Fitting a helical minibinder to an archaeal DUF424 protein

How does a helical protein grip a surface built largely from strands, where oily side chains lie among polar and charged ones? Covering the oily groups is favorable, but any polar group shut away from water needs a new partner. That is the problem posed by this site on an archaeal DUF424 domain-containing protein.

Target: MWSEVTYKGQVRLADMYYSRSIQYQGSLMINICDAELIGSRIREGNLEVEISKDYFHERIGEEDAIALLRSCSIANLVGKRIVAKALEMRLASPHSVRYINGVPFLMLFKFVHTY

Starting 94-residue binder: DENALFKFFAPFETKEVIKIQLLNIEDVFEEFLKELKEKDEEDKEDKEKKKKYLAAMKIIQKILKKIKKKYKDDEEIQELVDEALELYDEIVKQ

In silico complex, binder last:
């Protein structure tokens, strides 16, 4: 129980995400964000985006996030980690990524992306 | 539940984010329409691909109609929504 104060604060948020899923007529639609972004406001100029639990409801681990990415038809992804994962899985082109104040946003449509 | 669908695609509630999402939807619909026109209609795999994703595209159409009603006074949003809806109609006709 001692010594956690001296350990580099390697928070396991790197394995965690928040998601919201809707199953509709055989199609899976998801929102996923990196867990550390929940509750933050991302601003660039006049643009402001709140990463709220209204859109990213359930806390999930990396295995569940990968399973959702494999099975989804449509996704909204926010954050460096989940967007990098989607690109590593070749689910979208890097050209499709939009950055807002350094935070990547990716809208994923699997019915047109074959990589 | 219509409100839940709207929050899925326009989760960030600013006109600028909505315009970005509309442009992404248009690009995706244009790409899919191009693929359908290049495919052999008799190809079983191509027919199954179209059927598999039509339900998701119909959800997008419902969201487009909601955006159109919500932002009826924004000419740029109206033009973007109308373009995406026209592409959807062409996709369904293929």

Nothing here is measured in a lab: the structures are computed, and each effect is judged from the predicted interface. Every mutant is made from, and compared with, the best design so far. Swaps always refer to binder residues.

Problem: What does I20->L do in helix 2?

Solution: Predicted binding stays about the same, so the swap is dropped. I20 rests against target R98, whereas leucine finds no steady partner, and binder F9 loses target M29 and I74. These contacts appear dispensable here.

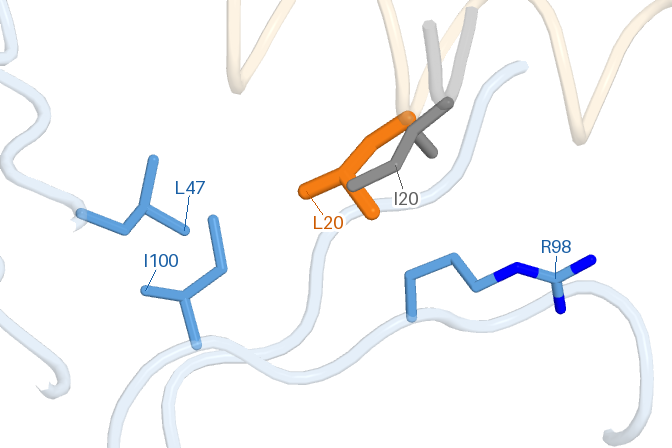
I20->L near target L47, R98 and I100, with the old side chain gray, the new one orange and target residues blue. In every panel, a dashed line is a polar contact in that particular model; the text follows the consensus of the predictions, so the two can differ.

Problem: How does Q21->M fare in helix 2?

Solution: It leaves predicted binding essentially unchanged and is not kept. Both side chains lie against target M107, so the oilier one seems to add little.

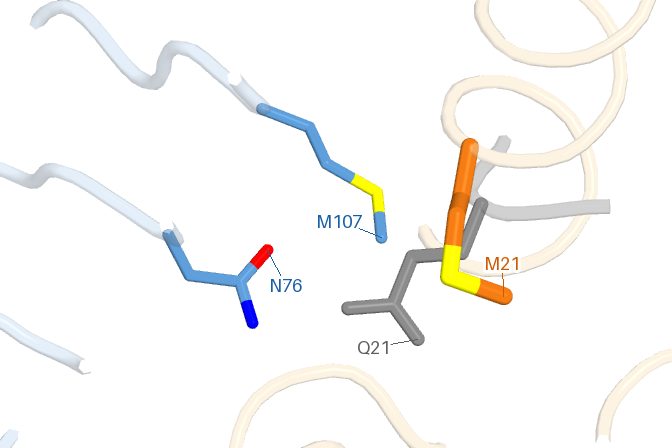
Q21->M beside target N76 and M107.

Problem: Does reversing a charge in helix 2, E31->K, matter?

Solution: No real change in binding is predicted, and E31 stays. Lysine gives up glutamate's contact with target V112, and binder Y53 loses target K110, apparently at little cost.

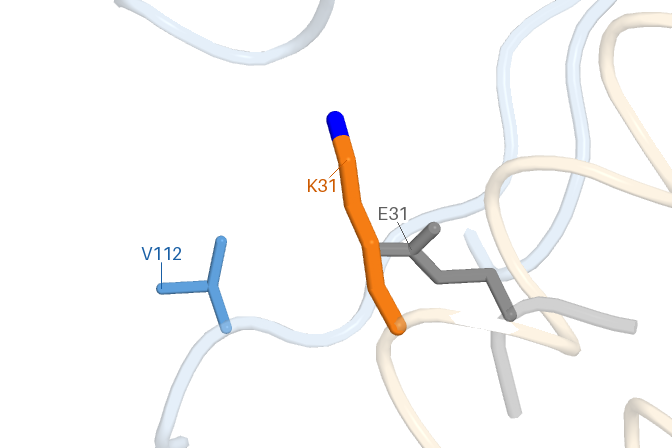
E31->K beside target V112.

Problem: What follows from P11->A in the loop after helix 1?

Solution: Predicted binding holds steady, so proline remains. Alanine still touches target Y55 but lacks proline's backbone hydrogen bond to it. Binder K7 also loses Y55, while binder V17 gains target V49, perhaps in compensation.

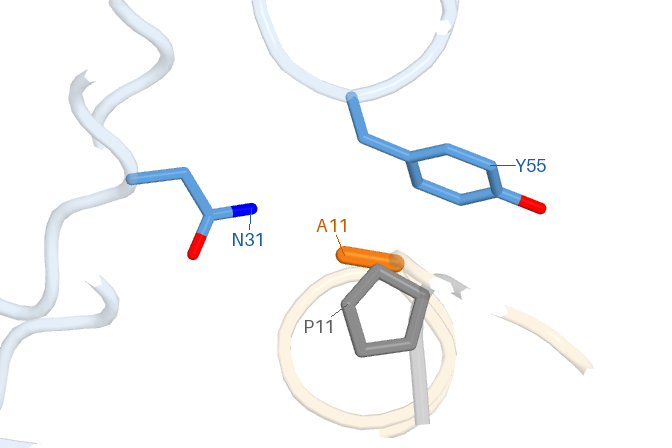
P11->A near target N31 and Y55.

Problem: What happens with F8->Q/F12->Y/V17->F, spanning helix 1, the loop and helix 2?

Solution: The trio is predicted to boost binding and is carried forward. Like F8, Q8 lies against target I22 and M29. It gives up packing on target I30, N31 and I74, but hydrogen-bonds to the backbone of target R20 and M29 and adds a backbone bond to N31. An amide suits such unpaired strand groups.

Y12 keeps phenylalanine's contacts with target V49, F56 and F105, though not I51. Where V17 only grazed target L47 and V49, the larger F17 reaches target F105. Binder F9 also trades target I74 for a backbone bond to target N76. No single swap can be given the credit.

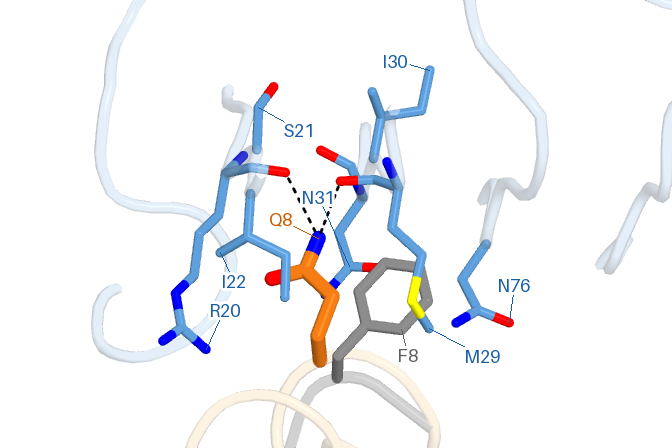
F8->Q among target R20, I22, M29, N31 and N76.

Problem: What does K62->W bring to helix 3?

Solution: Predicted binding hardly moves, and the swap is discarded. Lysine only brushes target Y24 and Q25 in this design, and the big indole ring makes no lasting contact.

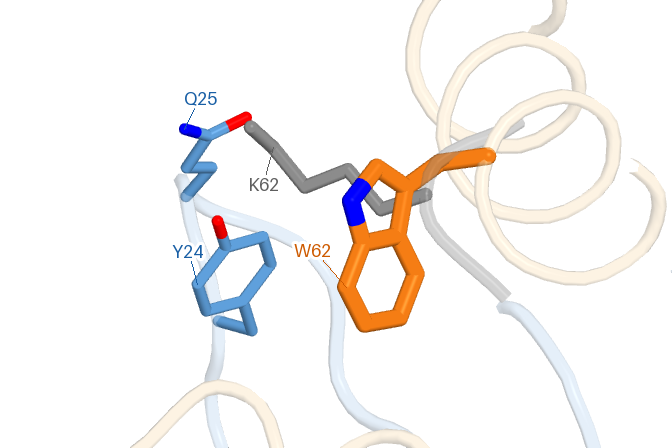
K62->W near target Y24 and Q25.

Problem: How does E16->H affect things in helix 2?

Solution: It is neutral for predicted binding and is left behind. Histidine settles against target L47, which glutamate only skimmed, but the extra contact seems too minor to count.

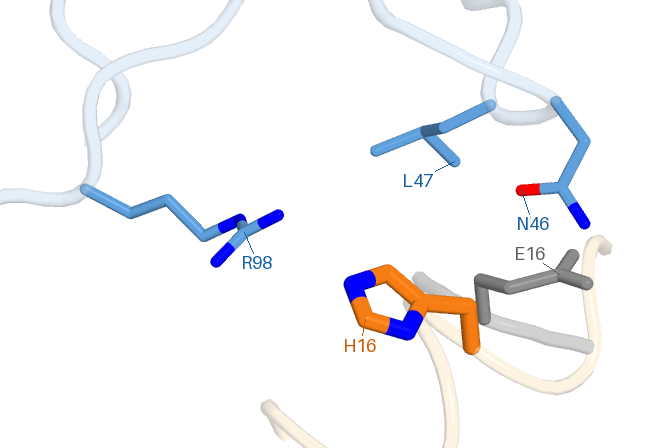
E16->H near target N46, L47 and R98.

Problem: What is the effect of Q61->A in helix 3?

Solution: Binding is expected to stay level, so Q61 remains. Neither residue has a steady target contact, which probably explains the indifference.

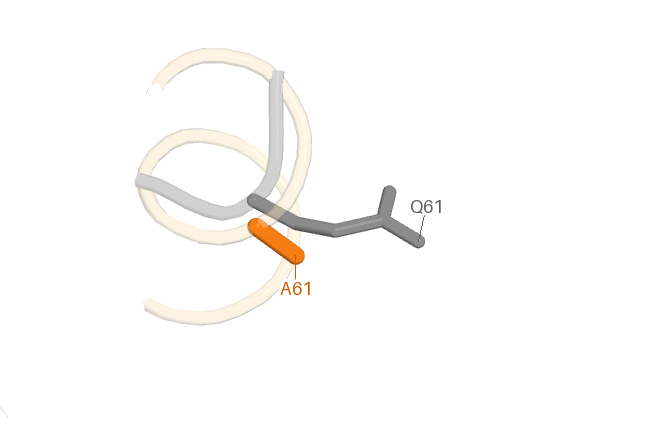
Q61->A, with no target residue close enough to draw.

Problem: What comes of T14->S in the loop?

Solution: A large boost in binding is predicted, and this becomes the best design so far. Threonine grazes target L47 and E48, and serine does little more, also brushing V49. The clearer change is at binder P11, which now packs against target N31, F56 and N76. Removing a methyl group may let the whole loop seat more closely.

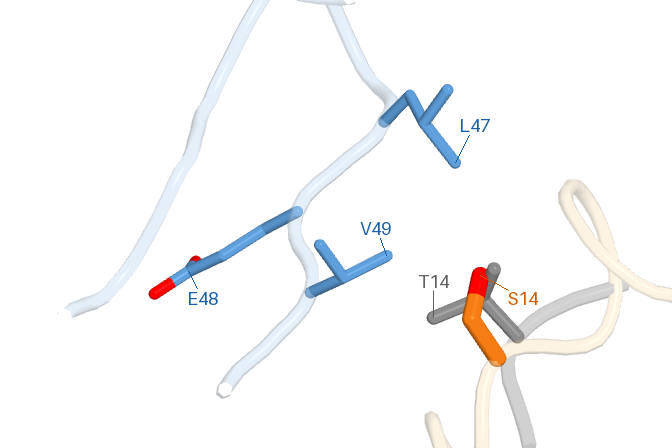
T14->S beside target L47, E48 and V49.

Problem: How does K62->V play out in helix 3?

Solution: It is predicted to diminish binding and is rejected. Lysine now lies against target Y24, which the shorter valine hardly reaches. Binder P11 loses its three new partners, although binder Q8, Y12 and F32 gain target N31, E50 and F111 respectively. The cost may come from the distant loop shifting.

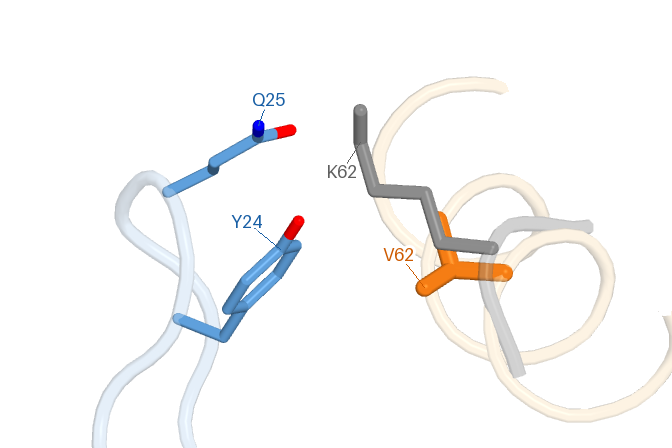
K62->V near target Y24 and Q25.

Problem: What about E35->Y in helix 2?

Solution: The models predict diminished binding, so E35 stays. Neither side chain holds on to the target, and local contacts do not explain the result. Binder P11 does lose target N31 and F56, and binder E13 loses target Y55, again hinting at the loop.

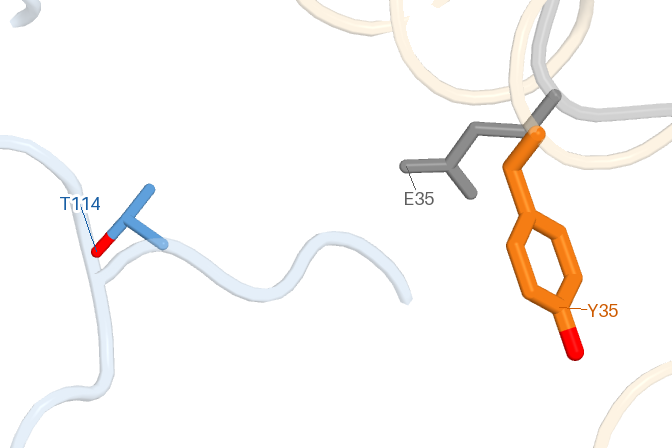
E35->Y near target T114.

Problem: What does A56->I do in helix 3?

Solution: This swap is predicted to boost binding and is kept. Alanine touches only target F111, while isoleucine also reaches S73 and I74, plausibly filling a mostly oily gap. Elsewhere, binder F32 meets target F111, and binder Y12 forms a backbone-to-backbone hydrogen bond with target E50.

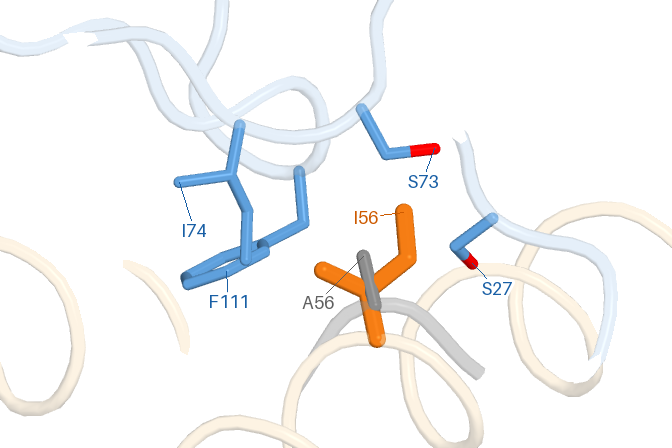
A56->I among target S73, I74 and F111.

Problem: How does the pair I20->L/N24->D fare in helix 2?

Solution: Predicted binding gets a boost, and both swaps go forward. L20 keeps isoleucine's contact with target R98 but loses L47. N24 only skimmed target M107 and F109, whereas the negative D24 forms a salt bridge with the positive R98. That bridge is a likely explanation, since I20->L alone was neutral in the starting design, but D24 is never tested by itself.

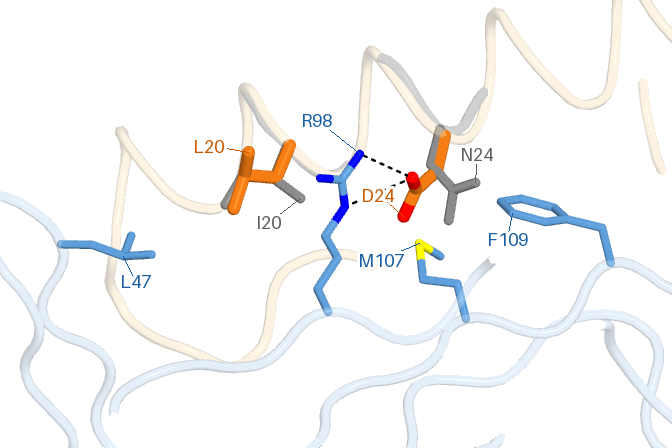
I20->L/N24->D near target L47, R98, M107 and F109.

Problem: Does K7->R in helix 1 make a difference?

Solution: The prediction shows little change in binding, and lysine is retained. Either long, positive side chain can lie against the ring of target Y55.

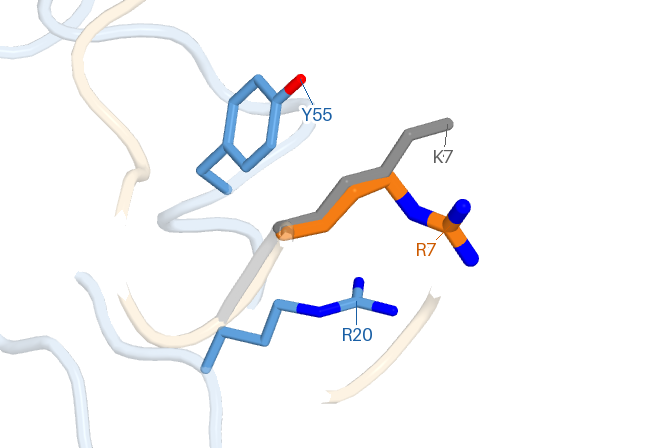
K7->R near target R20 and Y55.

Problem: What does K62->V do in the present design?

Solution: This time predicted binding is about unchanged, and the swap is not adopted. Valine gives up lysine's packing on target Y24 and its hydrogen bond to Q25, while binder I56 gains target K110. P11 keeps its partners, which fits the idea that the earlier penalty arose in the loop.

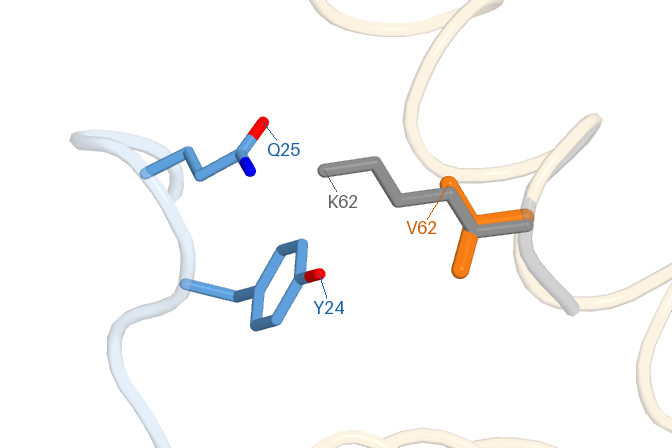
K62->V beside target Y24 and Q25.

Problem: What results from Y12->R/L20->W/F29->Y, in the loop and helix 2?

Solution: The combination is predicted to diminish binding sharply and is set aside. Y12 nestles among target V49, I51, F56, N76 and F105 and bonds to the E50 backbone, but R12 merely grazes target Y55. W20 extends leucine's R98 contact to target L47, Y99 and I100, and Y29 stays on target F111 as F29 did. Binder D27 gains a salt bridge to R98, while binder K7, Q8 and P11 each lose a contact. Putting a charge in place of a ring in an oily pocket is the likeliest cause, though the swaps are not separated.

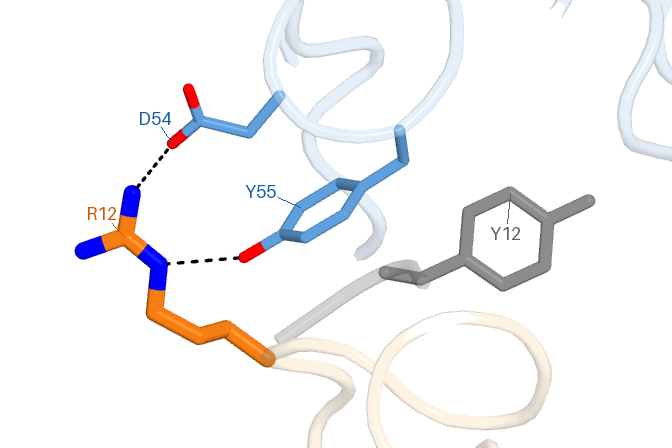
Y12->R near target D54 and Y55, with the old binder laid onto the new pose.

The overall best design carries F8->Q/F12->Y/T14->S/V17->F/I20->L/N24->D/A56->I. Its interface is modelled with confidence, and it is predicted to bind far better than the start.

Final binder: DENALFKQFAPYESKEFIKLQLLDIEDVFEEFLKELKEKDEEDKEDKEKKKKYLAIMKIIQKILKKIKKKYKDDEEIQELVDEALELYDEIVKQ

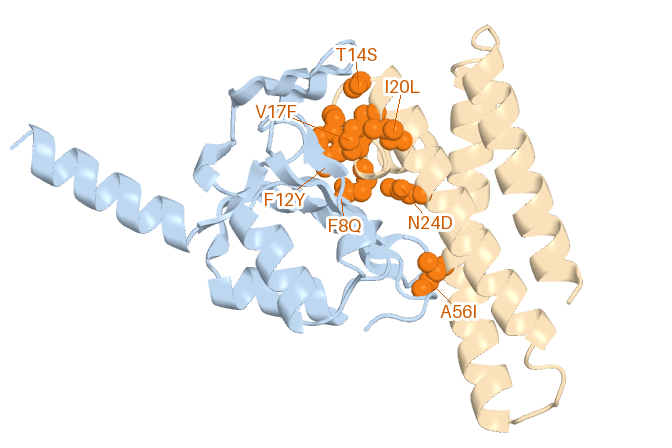
The final complex, with the target pale blue, the binder pale orange and side chains that differ from the start as orange spheres.

So what does this target want? The predictions favor aromatic rings at binder positions 12 and 17, over the oily patch around target V49 and F105, and a closely seated loop, with P11 against target Y55 and F56 and a small serine at 14. In the final model that serine hydrogen-bonds to the backbone of target E48. They also favor polar partners for polar groups: glutamine at 8 for the backbone of target R20 and M29, and aspartate at 24 for target R98. Apart from serine, the new residues here arrived in groups, so their individual worth is uncertain.

A second oily patch, around target I74, F109 and F111, suits isoleucine at binder 56, supported by V28, F29, F32, Y53, M57 and I60. The swaps tried at 7, 16, 21, 31, 61 and 62 offer no predicted gain. The models argue for avoiding tyrosine at 35, probably arginine at 12, and changes, even distant ones, that unseat the loop.